Scientist: A histidine on a target helix sits amid the site, with arginines to one side and prolines to the other. It belongs to a DUF7344 domain-containing protein from Halobacteria.

The target sequence is: MSQTLTEFTDDLPRIADLTETERHTLLRDDRRRLVLDVFAERPSTVTLSEVATEIDAREGGYDADSDAVERVEVSLHHTHLPKMDELGVLSYRPETHHIVQ

The starting minibinder is: PSPYYSSGNYYKFALEMLKYAEKWAKEDDIEALRDLLDDVEEVREDVLEAEIEDEEREEILSILKKIEEIAEEKLRRQ

A model of the two together, with the target as the first chain:
């Protein structure tokens, strides 16, 4: 079902290096938590579209349409992936929409 | 620090978010506007802490405020 916080730490060592404040910033938002879950379950995921599609499905979008996925993409692109990149837990390339774990 | 923040992407992204606010307001996409307001708050935090000039910061904050005004006005009419 849901993954434990320990699993995130094991799969993404850079999270273990965060300060308490940085960890709170990372984990307080549901979509940032979902990004981490997707990467833990599907480590070959490399694009914004792939991540957004998975997040939309998990947020209760059993009928993912292009509009629902677009809303998630816009949010990840402008807000969450850049913030996670700044925290050092992933690298996001906004020009190509590629994510490096 | 990520290449994203060092390239001045805050301003570009704020303008893009504003275009989405206008689009979704025209479409009456209430869910998207609610998500966008949450994102604006997250981006404001980053902008307030960013190592950018005060004039640039104020310009970006002004764009974020305009996004809020568009979204909130539409949400009040619901």
């Amino acid at each position: 079902m849901s993954q434990t916080l320990t699993e995130f730490t094991d799969d993404l060592p850079r999270i273990a290096d965060l300060t308490e404040t940085e960890r709170h910033t990372l984990l307080r938002d549901d979509r940032r938590r979902l990004v981490l879950d997707v990467f833990a379950e599907r480590p070959s995921t490399v694009t914004l579209s792939e991540v957004a599609t998975e997040i939309d499905a998990r947020e209760g979008g059993y009928d993912a349409d292009s509009d629902a996925v677009e809303r998630v993409e816009v949010s990840l692109h402008h807000t969450h992936l850049p913030k996670m990149d700044e925290l050092g837990v992933l690298s996001y390339r906004p020009e190509t929409h590629h994510i490096v774990q | 620090p990520s290449p994203y923040y060092s390239s001045g992407n805050y301003y570009k992204f704020a303008l893009e978010m504003l275009k989405y606010a206008e689009k979704w307001a025209k479409e009456d996409d209430i869910e998207a506007l609610r998500d966008l307001l949450d994102d604006v708050e997250e981006v404001r935090e980053d902008v307030l802490e960013a190592e950018i000039e005060d004039e640039e910061r104020e310009e970006i904050l002004s764009i974020l405020k305009k996004i809020e005004e568009i979204a909130e006005e539409k949400l009040r009419r619901q």

Colleague: That is the target's His78, which meets binder Phe13, Glu16, Met17 and Tyr20. Every structure and binding outcome here is predicted rather than measured.

Scientist: What does Tyr20Trp+Asp39Asn do to the binder?

Colleague: Predicted affinity falls sharply. In the parent, our best design so far, Tyr20 lies against target Val74 and His78, and Asp39 hydrogen-bonds to target Ser75. The mutant enlarges one and neutralizes the other, and cannot be placed reliably.

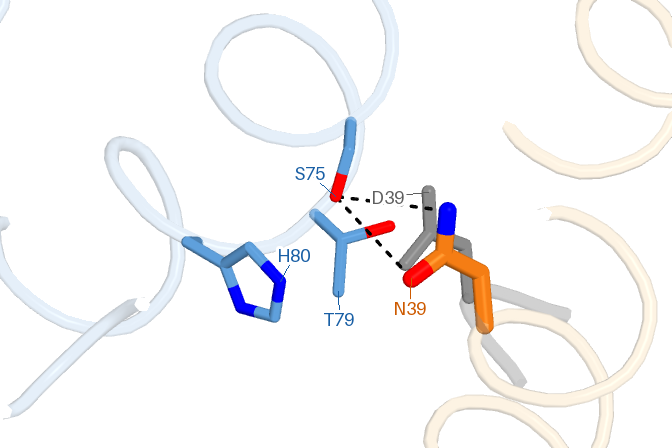
Asp39Asn near target Ser75, Thr79 and His80, with the old side chain gray, the new orange and the target's residues blue. These views use one predicted model apiece and draw its polar contacts as dashes; only those that persist from model to model count as bonds in the text.

Scientist: And Pro1Met+Tyr4Met?

Colleague: It is predicted to be harmless, without a gain, so the parent stays. Neither position in the binder's opening loop holds a steady target contact, before or after.

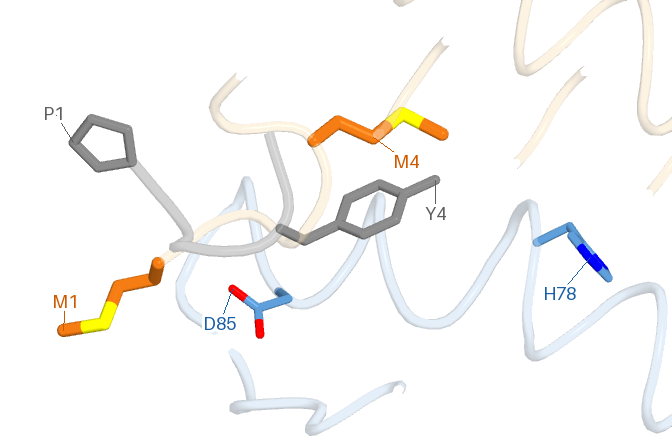
Pro1Met+Tyr4Met near target His78 and Asp85, with the parent overlaid on the mutant's pose.

Scientist: What about Ser2Tyr+Glu42Arg?

Colleague: That is computed to be strongly unfavorable, with no dependable pose. Binder Ser2 has no steady contact, but Glu42, on helix 2, forms salt bridges with target Arg28, Arg32 and Lys83. Arginine there probably turns attraction into repulsion.

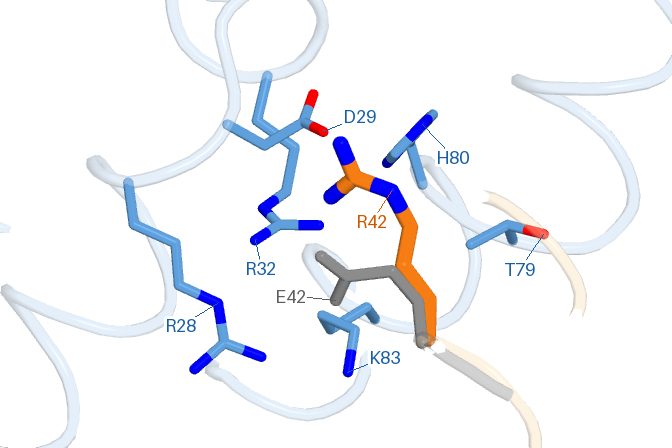
Glu42Arg on the parent's pose, near target Arg28, Arg32 and Lys83.

Scientist: How does Phe13Tyr+Asp39Asn fare?

Colleague: It underperforms badly in silico. On binder helix 1, Tyr13 keeps target His78 and Pro82 but loses Pro94. Binder Asn39 still bonds to target Ser75 but leaves Thr79, and salt bridges to target Arg71 and Arg28 disappear elsewhere. Either edit could be responsible.

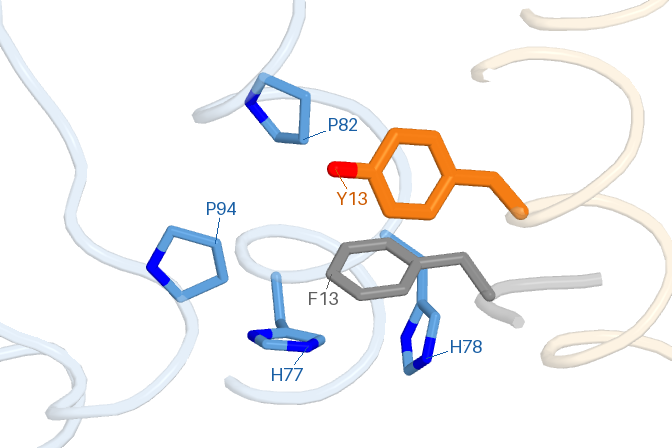
Phe13Tyr near target His78, Pro82 and Pro94.

Scientist: And Asp39Leu+Glu42Arg?

Colleague: Predicted affinity is much lower, and the placement is uncertain. Binder helix 2 gives up the acids facing target Ser75 and the basic cluster around Arg32, plausibly spoiling the charge match.

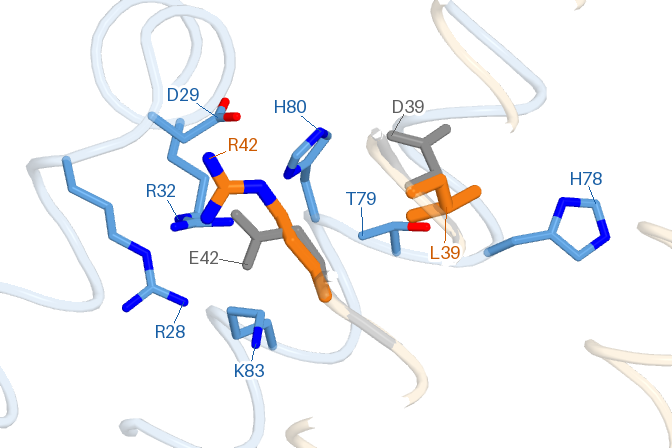
Asp39Leu+Glu42Arg on the parent's pose, near target Arg28, Arg32, Thr79 and Lys83.

Scientist: What comes of Tyr4Met+Met17Gln?

Colleague: It is predicted to be very harmful, leaving no trustworthy pose. Tyr4Met is tolerated in the earlier pair, so suspicion falls on binder Met17, whose nonpolar contact with target His78 may be poorly served by glutamine.

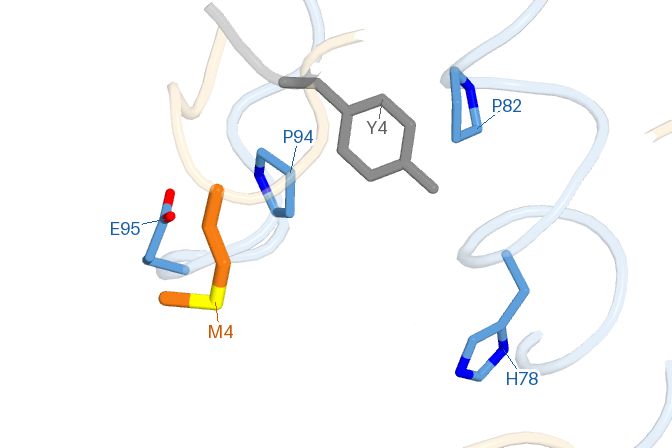
Tyr4Met on the parent's pose, near target His78, Pro82 and Pro94.

Scientist: What about Asp29Asn+Glu49Arg?

Colleague: Predicted affinity rises, and this mutant becomes the parent. Binder loop residue 29 loses its salt bridge to target Arg71, while binder Asp35 gains one. Position 49, on helix 2, has no steady contact either way, so the contacts don't clearly explain the gain.

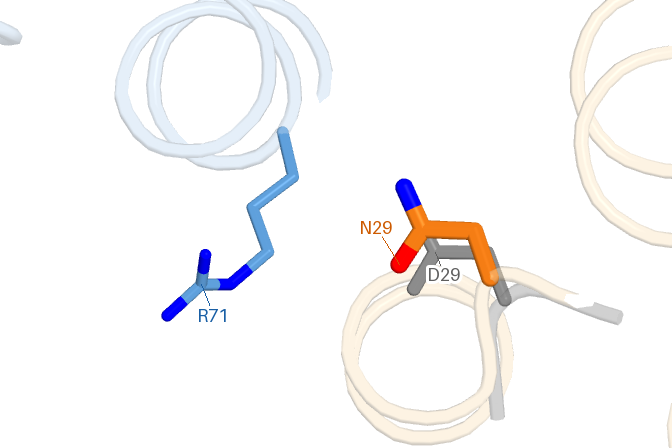
Asp29Asn near target Arg71.

Scientist: And Asn9Thr+Asp35Glu?

Colleague: It outperforms the parent in silico, and both edits carry forward. Binder residue 9 has no steady contact in either form. Glu35 keeps the bridges to target Arg31 and Arg71, where its longer reach may suit better. Elsewhere, binder Tyr5 gains a hydrogen bond to target Asp85 and binder Glu42 a backbone hydrogen bond with target Lys83, though binder Asp46 nears the target's like-charged Glu86. Neither edit can be credited alone.

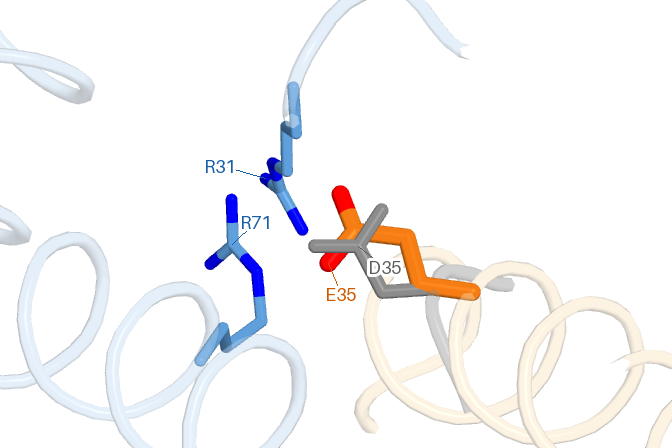
Asp35Glu near target Arg31 and Arg71.

Scientist: How does Asp39Asn+Ile67Ala fare?

Colleague: Predicted affinity is about level, so the parent stays. Binder residue 39 switches its hydrogen bond from target Ser75 to Thr79, while position 67, on helix 3, remains off the interface. The charge at 39 seems dispensable in this parent.

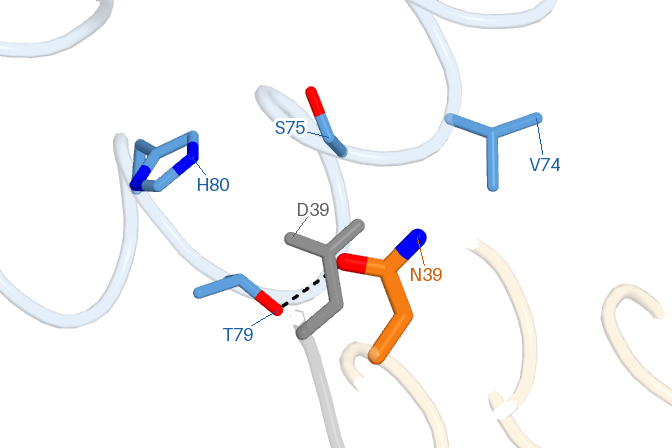
Asp39Asn near target Val74, Ser75 and Thr79.

Scientist: What about Tyr20His+Asp39Asn?

Colleague: This is computed to be neutral and isn't kept. Binder His20 preserves tyrosine's contacts with target Glu70 and Val74 and adds a hydrogen bond to Glu70, while Asn39 again bonds to target Thr79. A smaller ring can apparently serve.

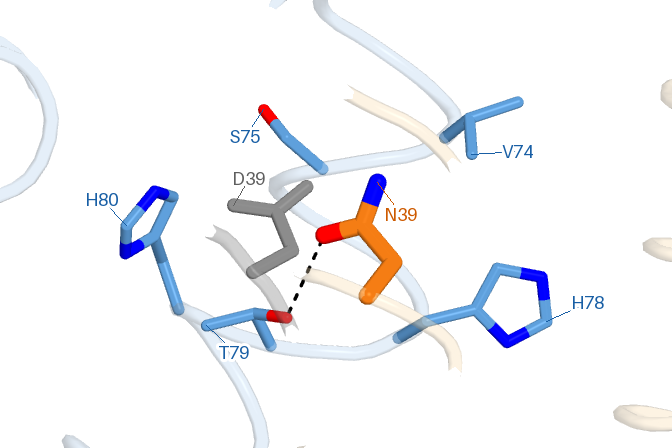
Asp39Asn near target Ser75, His78 and Thr79.

Scientist: And Pro1Tyr+Tyr20Ser?

Colleague: Predicted affinity falls steeply. Binder Ser20 only grazes target Val74 and no longer rests on Glu70. Position 1 loses just a faint touch on target Asp85, so the missing ring at 20 is the likelier cause.

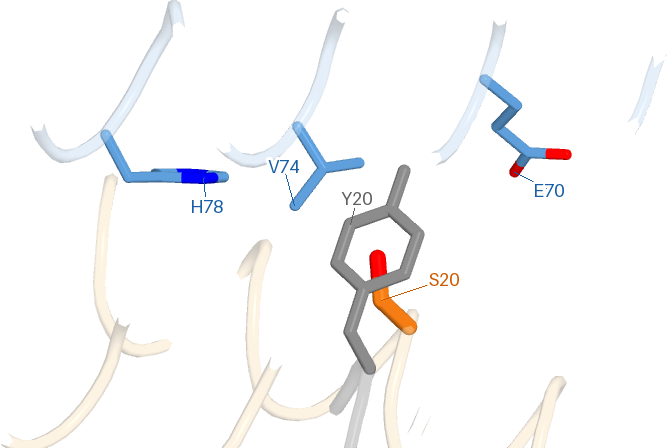
Tyr20Ser near target Glu70, Val74 and His78.

Scientist: What does Tyr20His+Trp24Gln do?

Colleague: It underperforms severely in silico. The binder adopts a different pose, and these helix 1 positions let go of target Glu70, Arg71 and Val74. Since His20 is tolerated alongside Asn39, losing tryptophan's broad face probably matters more.

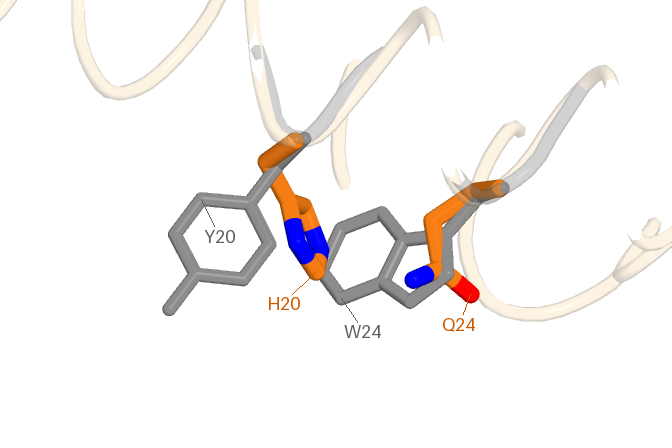
Tyr20His+Trp24Gln, with the parent overlaid on the mutant's pose and no target residue near enough to draw.

Scientist: And Tyr5Leu+Trp24Gln?

Colleague: That is computed to be highly unfavorable, with no credible pose. The parent's Tyr5 nestles against target Pro82, Asp85 and Pro94, hydrogen-bonding to Asp85 and the Tyr92 backbone. Leucine's side chain cannot make those bonds, but losing binder Trp24 might suffice to explain the result.

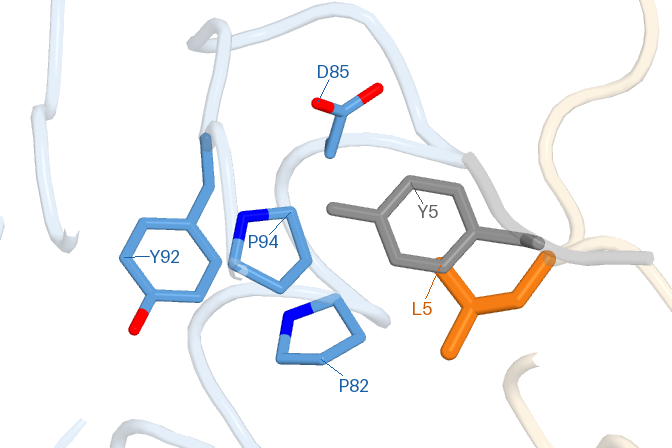
Tyr5Leu on the parent's pose, near target Pro82, Asp85, Tyr92 and Pro94.

Scientist: How about Tyr4Glu+Tyr20Trp?

Colleague: Predicted affinity is lower. Binder Trp20 still covers target Glu70 and Val74, and position 4 still lacks a steady contact. However, binder Tyr5 loses its hydrogen bond to target Asp85, and binder Glu42 loosens against target Lys83. The bulkier ring may shift the fit, though the added charge could contribute.

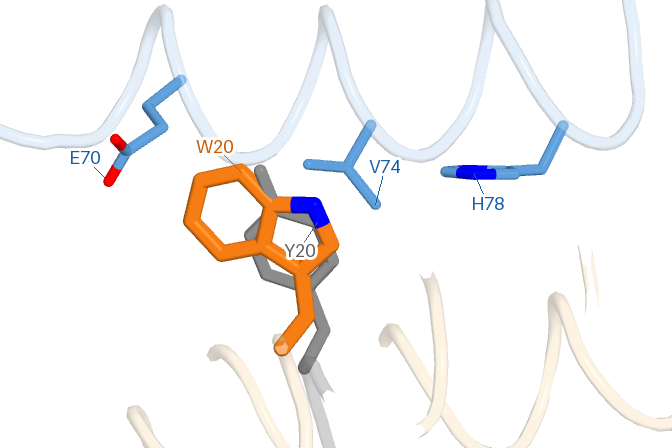
Tyr20Trp near target Glu70, Val74 and His78.

Scientist: What comes of Glu35Ala+Glu42Thr?

Colleague: It is predicted to be very harmful. Binder Ala35 loses the bridges to target Arg31 and Arg71, and Thr42 touches only target Thr79. Binder Glu45 and Asp46 also release target Lys83. Much of helix 2's charge pairing is gone, which likely explains the drop.

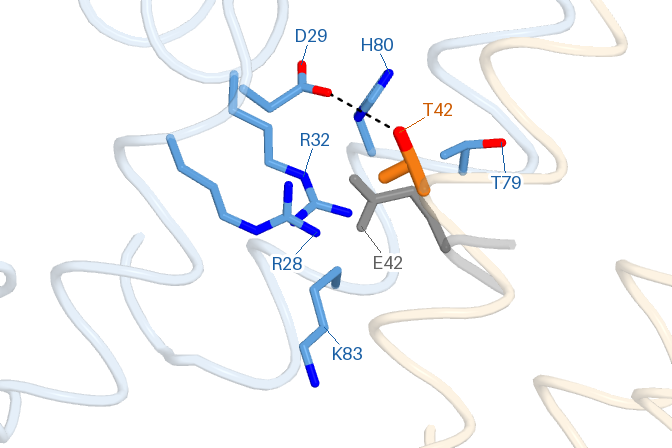
Glu42Thr near target Arg28, Arg32, Thr79 and Lys83.

Scientist: And Tyr5Phe+Ala32Glu?

Colleague: Predicted affinity is far lower, and the pose is unresolved. Binder Phe5 lacks the hydroxyl for bonding to target Asp85 and Tyr92. Ala32, on binder helix 2, sits against target Arg71, where glutamate might be too large despite its complementary charge. The two effects can't be separated.

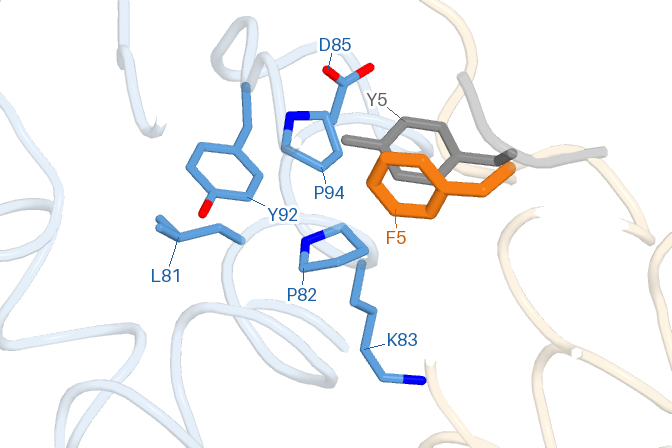
Tyr5Phe on the parent's pose, near target Pro82, Asp85 and Tyr92.

Scientist: What about Pro1Asp+Met17Gln?

Colleague: It underperforms heavily in silico, with no reliable placement. Binder Met17's contact with target His78 again looks important, although aspartate at position 1 might also repel target Asp85, which the proline just brushes.

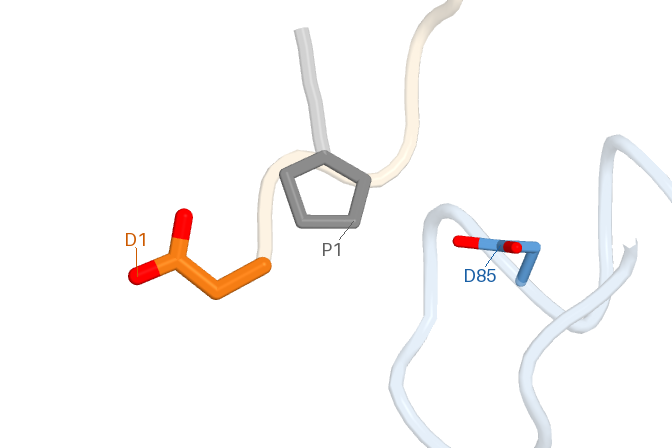
Pro1Asp on the parent's pose, near target Asp85.

Scientist: How does Phe13Glu+Trp24Tyr fare?

Colleague: Predicted affinity falls a long way, and no convincing complex emerges. Binder Phe13 fits against target His77, His78, Pro82 and Pro94, where burying a charge is probably costly. Tyrosine at 24 also offers target Arg71 and Val74 less surface than tryptophan.

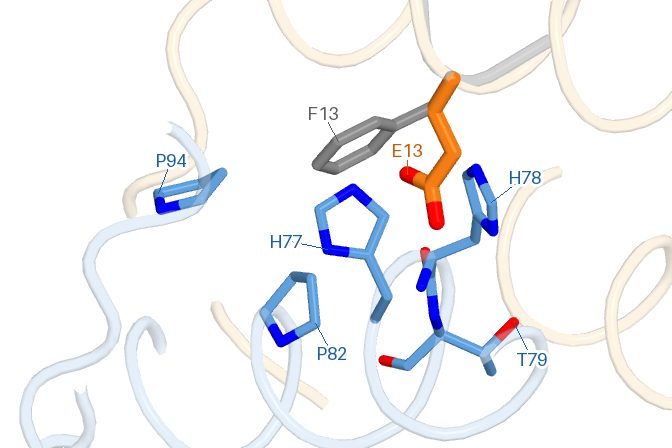
Phe13Glu on the parent's pose, near target His77, His78, Pro82 and Pro94.

Scientist: And Phe13Leu+Asp39Leu?

Colleague: This is computed to be strongly unfavorable, with the pose in doubt. Binder Leu13 is nonpolar but lacks the flat ring, and Leu39 cannot replace the hydrogen bond to target Ser75. Either loss may matter.

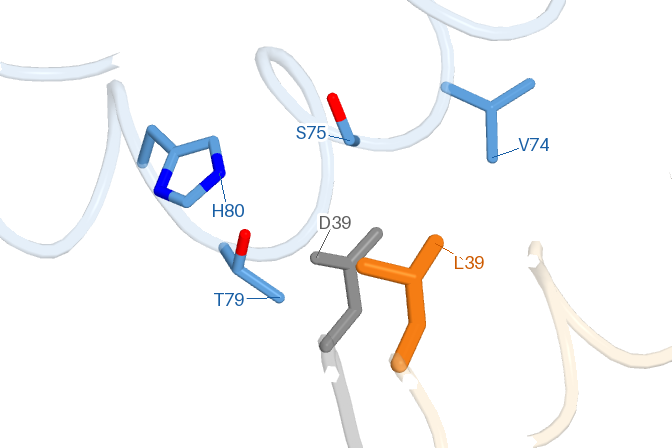
Asp39Leu near target Val74, Ser75 and Thr79.

Scientist: Which design comes out best overall?

Colleague: The one carrying Asn9Thr+Asp29Asn+Asp35Glu+Glu49Arg, whose predicted affinity is higher than the starting binder's.

Its sequence is: PSPYYSSGTYYKFALEMLKYAEKWAKEDNIEALRELLDDVEEVREDVLRAEIEDEEREEILSILKKIEEIAEEKLRRQ

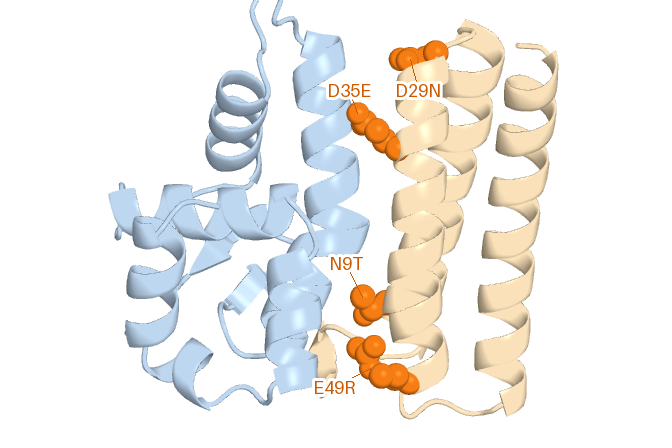
The final complex, with the target pale blue, the binder pale orange and side chains that differ from the start as orange spheres.

Scientist: So what does this target want from a binder?

Colleague: The predictions favor an aromatic face beside an acidic helix, though paired edits leave individual roles inferred. On the binder, Tyr5 supplies a ring and hydroxyl near target Asp85, Phe13 and Met17 give nonpolar cover to target His78, and Trp24 spans target Arg71 and Val74. Position 20 suits tyrosine, with histidine tolerated alongside Asn39.

On helix 2, they favor glutamate at 35 for target Arg31 and Arg71, and at 42 for target Arg28, Arg32 and Lys83, supported by binder Glu45 and Asp46. Position 39 suits a small hydrogen-bonding side chain, aspartate or, in the final background, asparagine.

They disfavor mutants that remove or reverse the acids at 35 and 42, replace Tyr5, Phe13, Met17 or Trp24, or put serine or tryptophan at 20, glutamate at 32 or leucine at 39.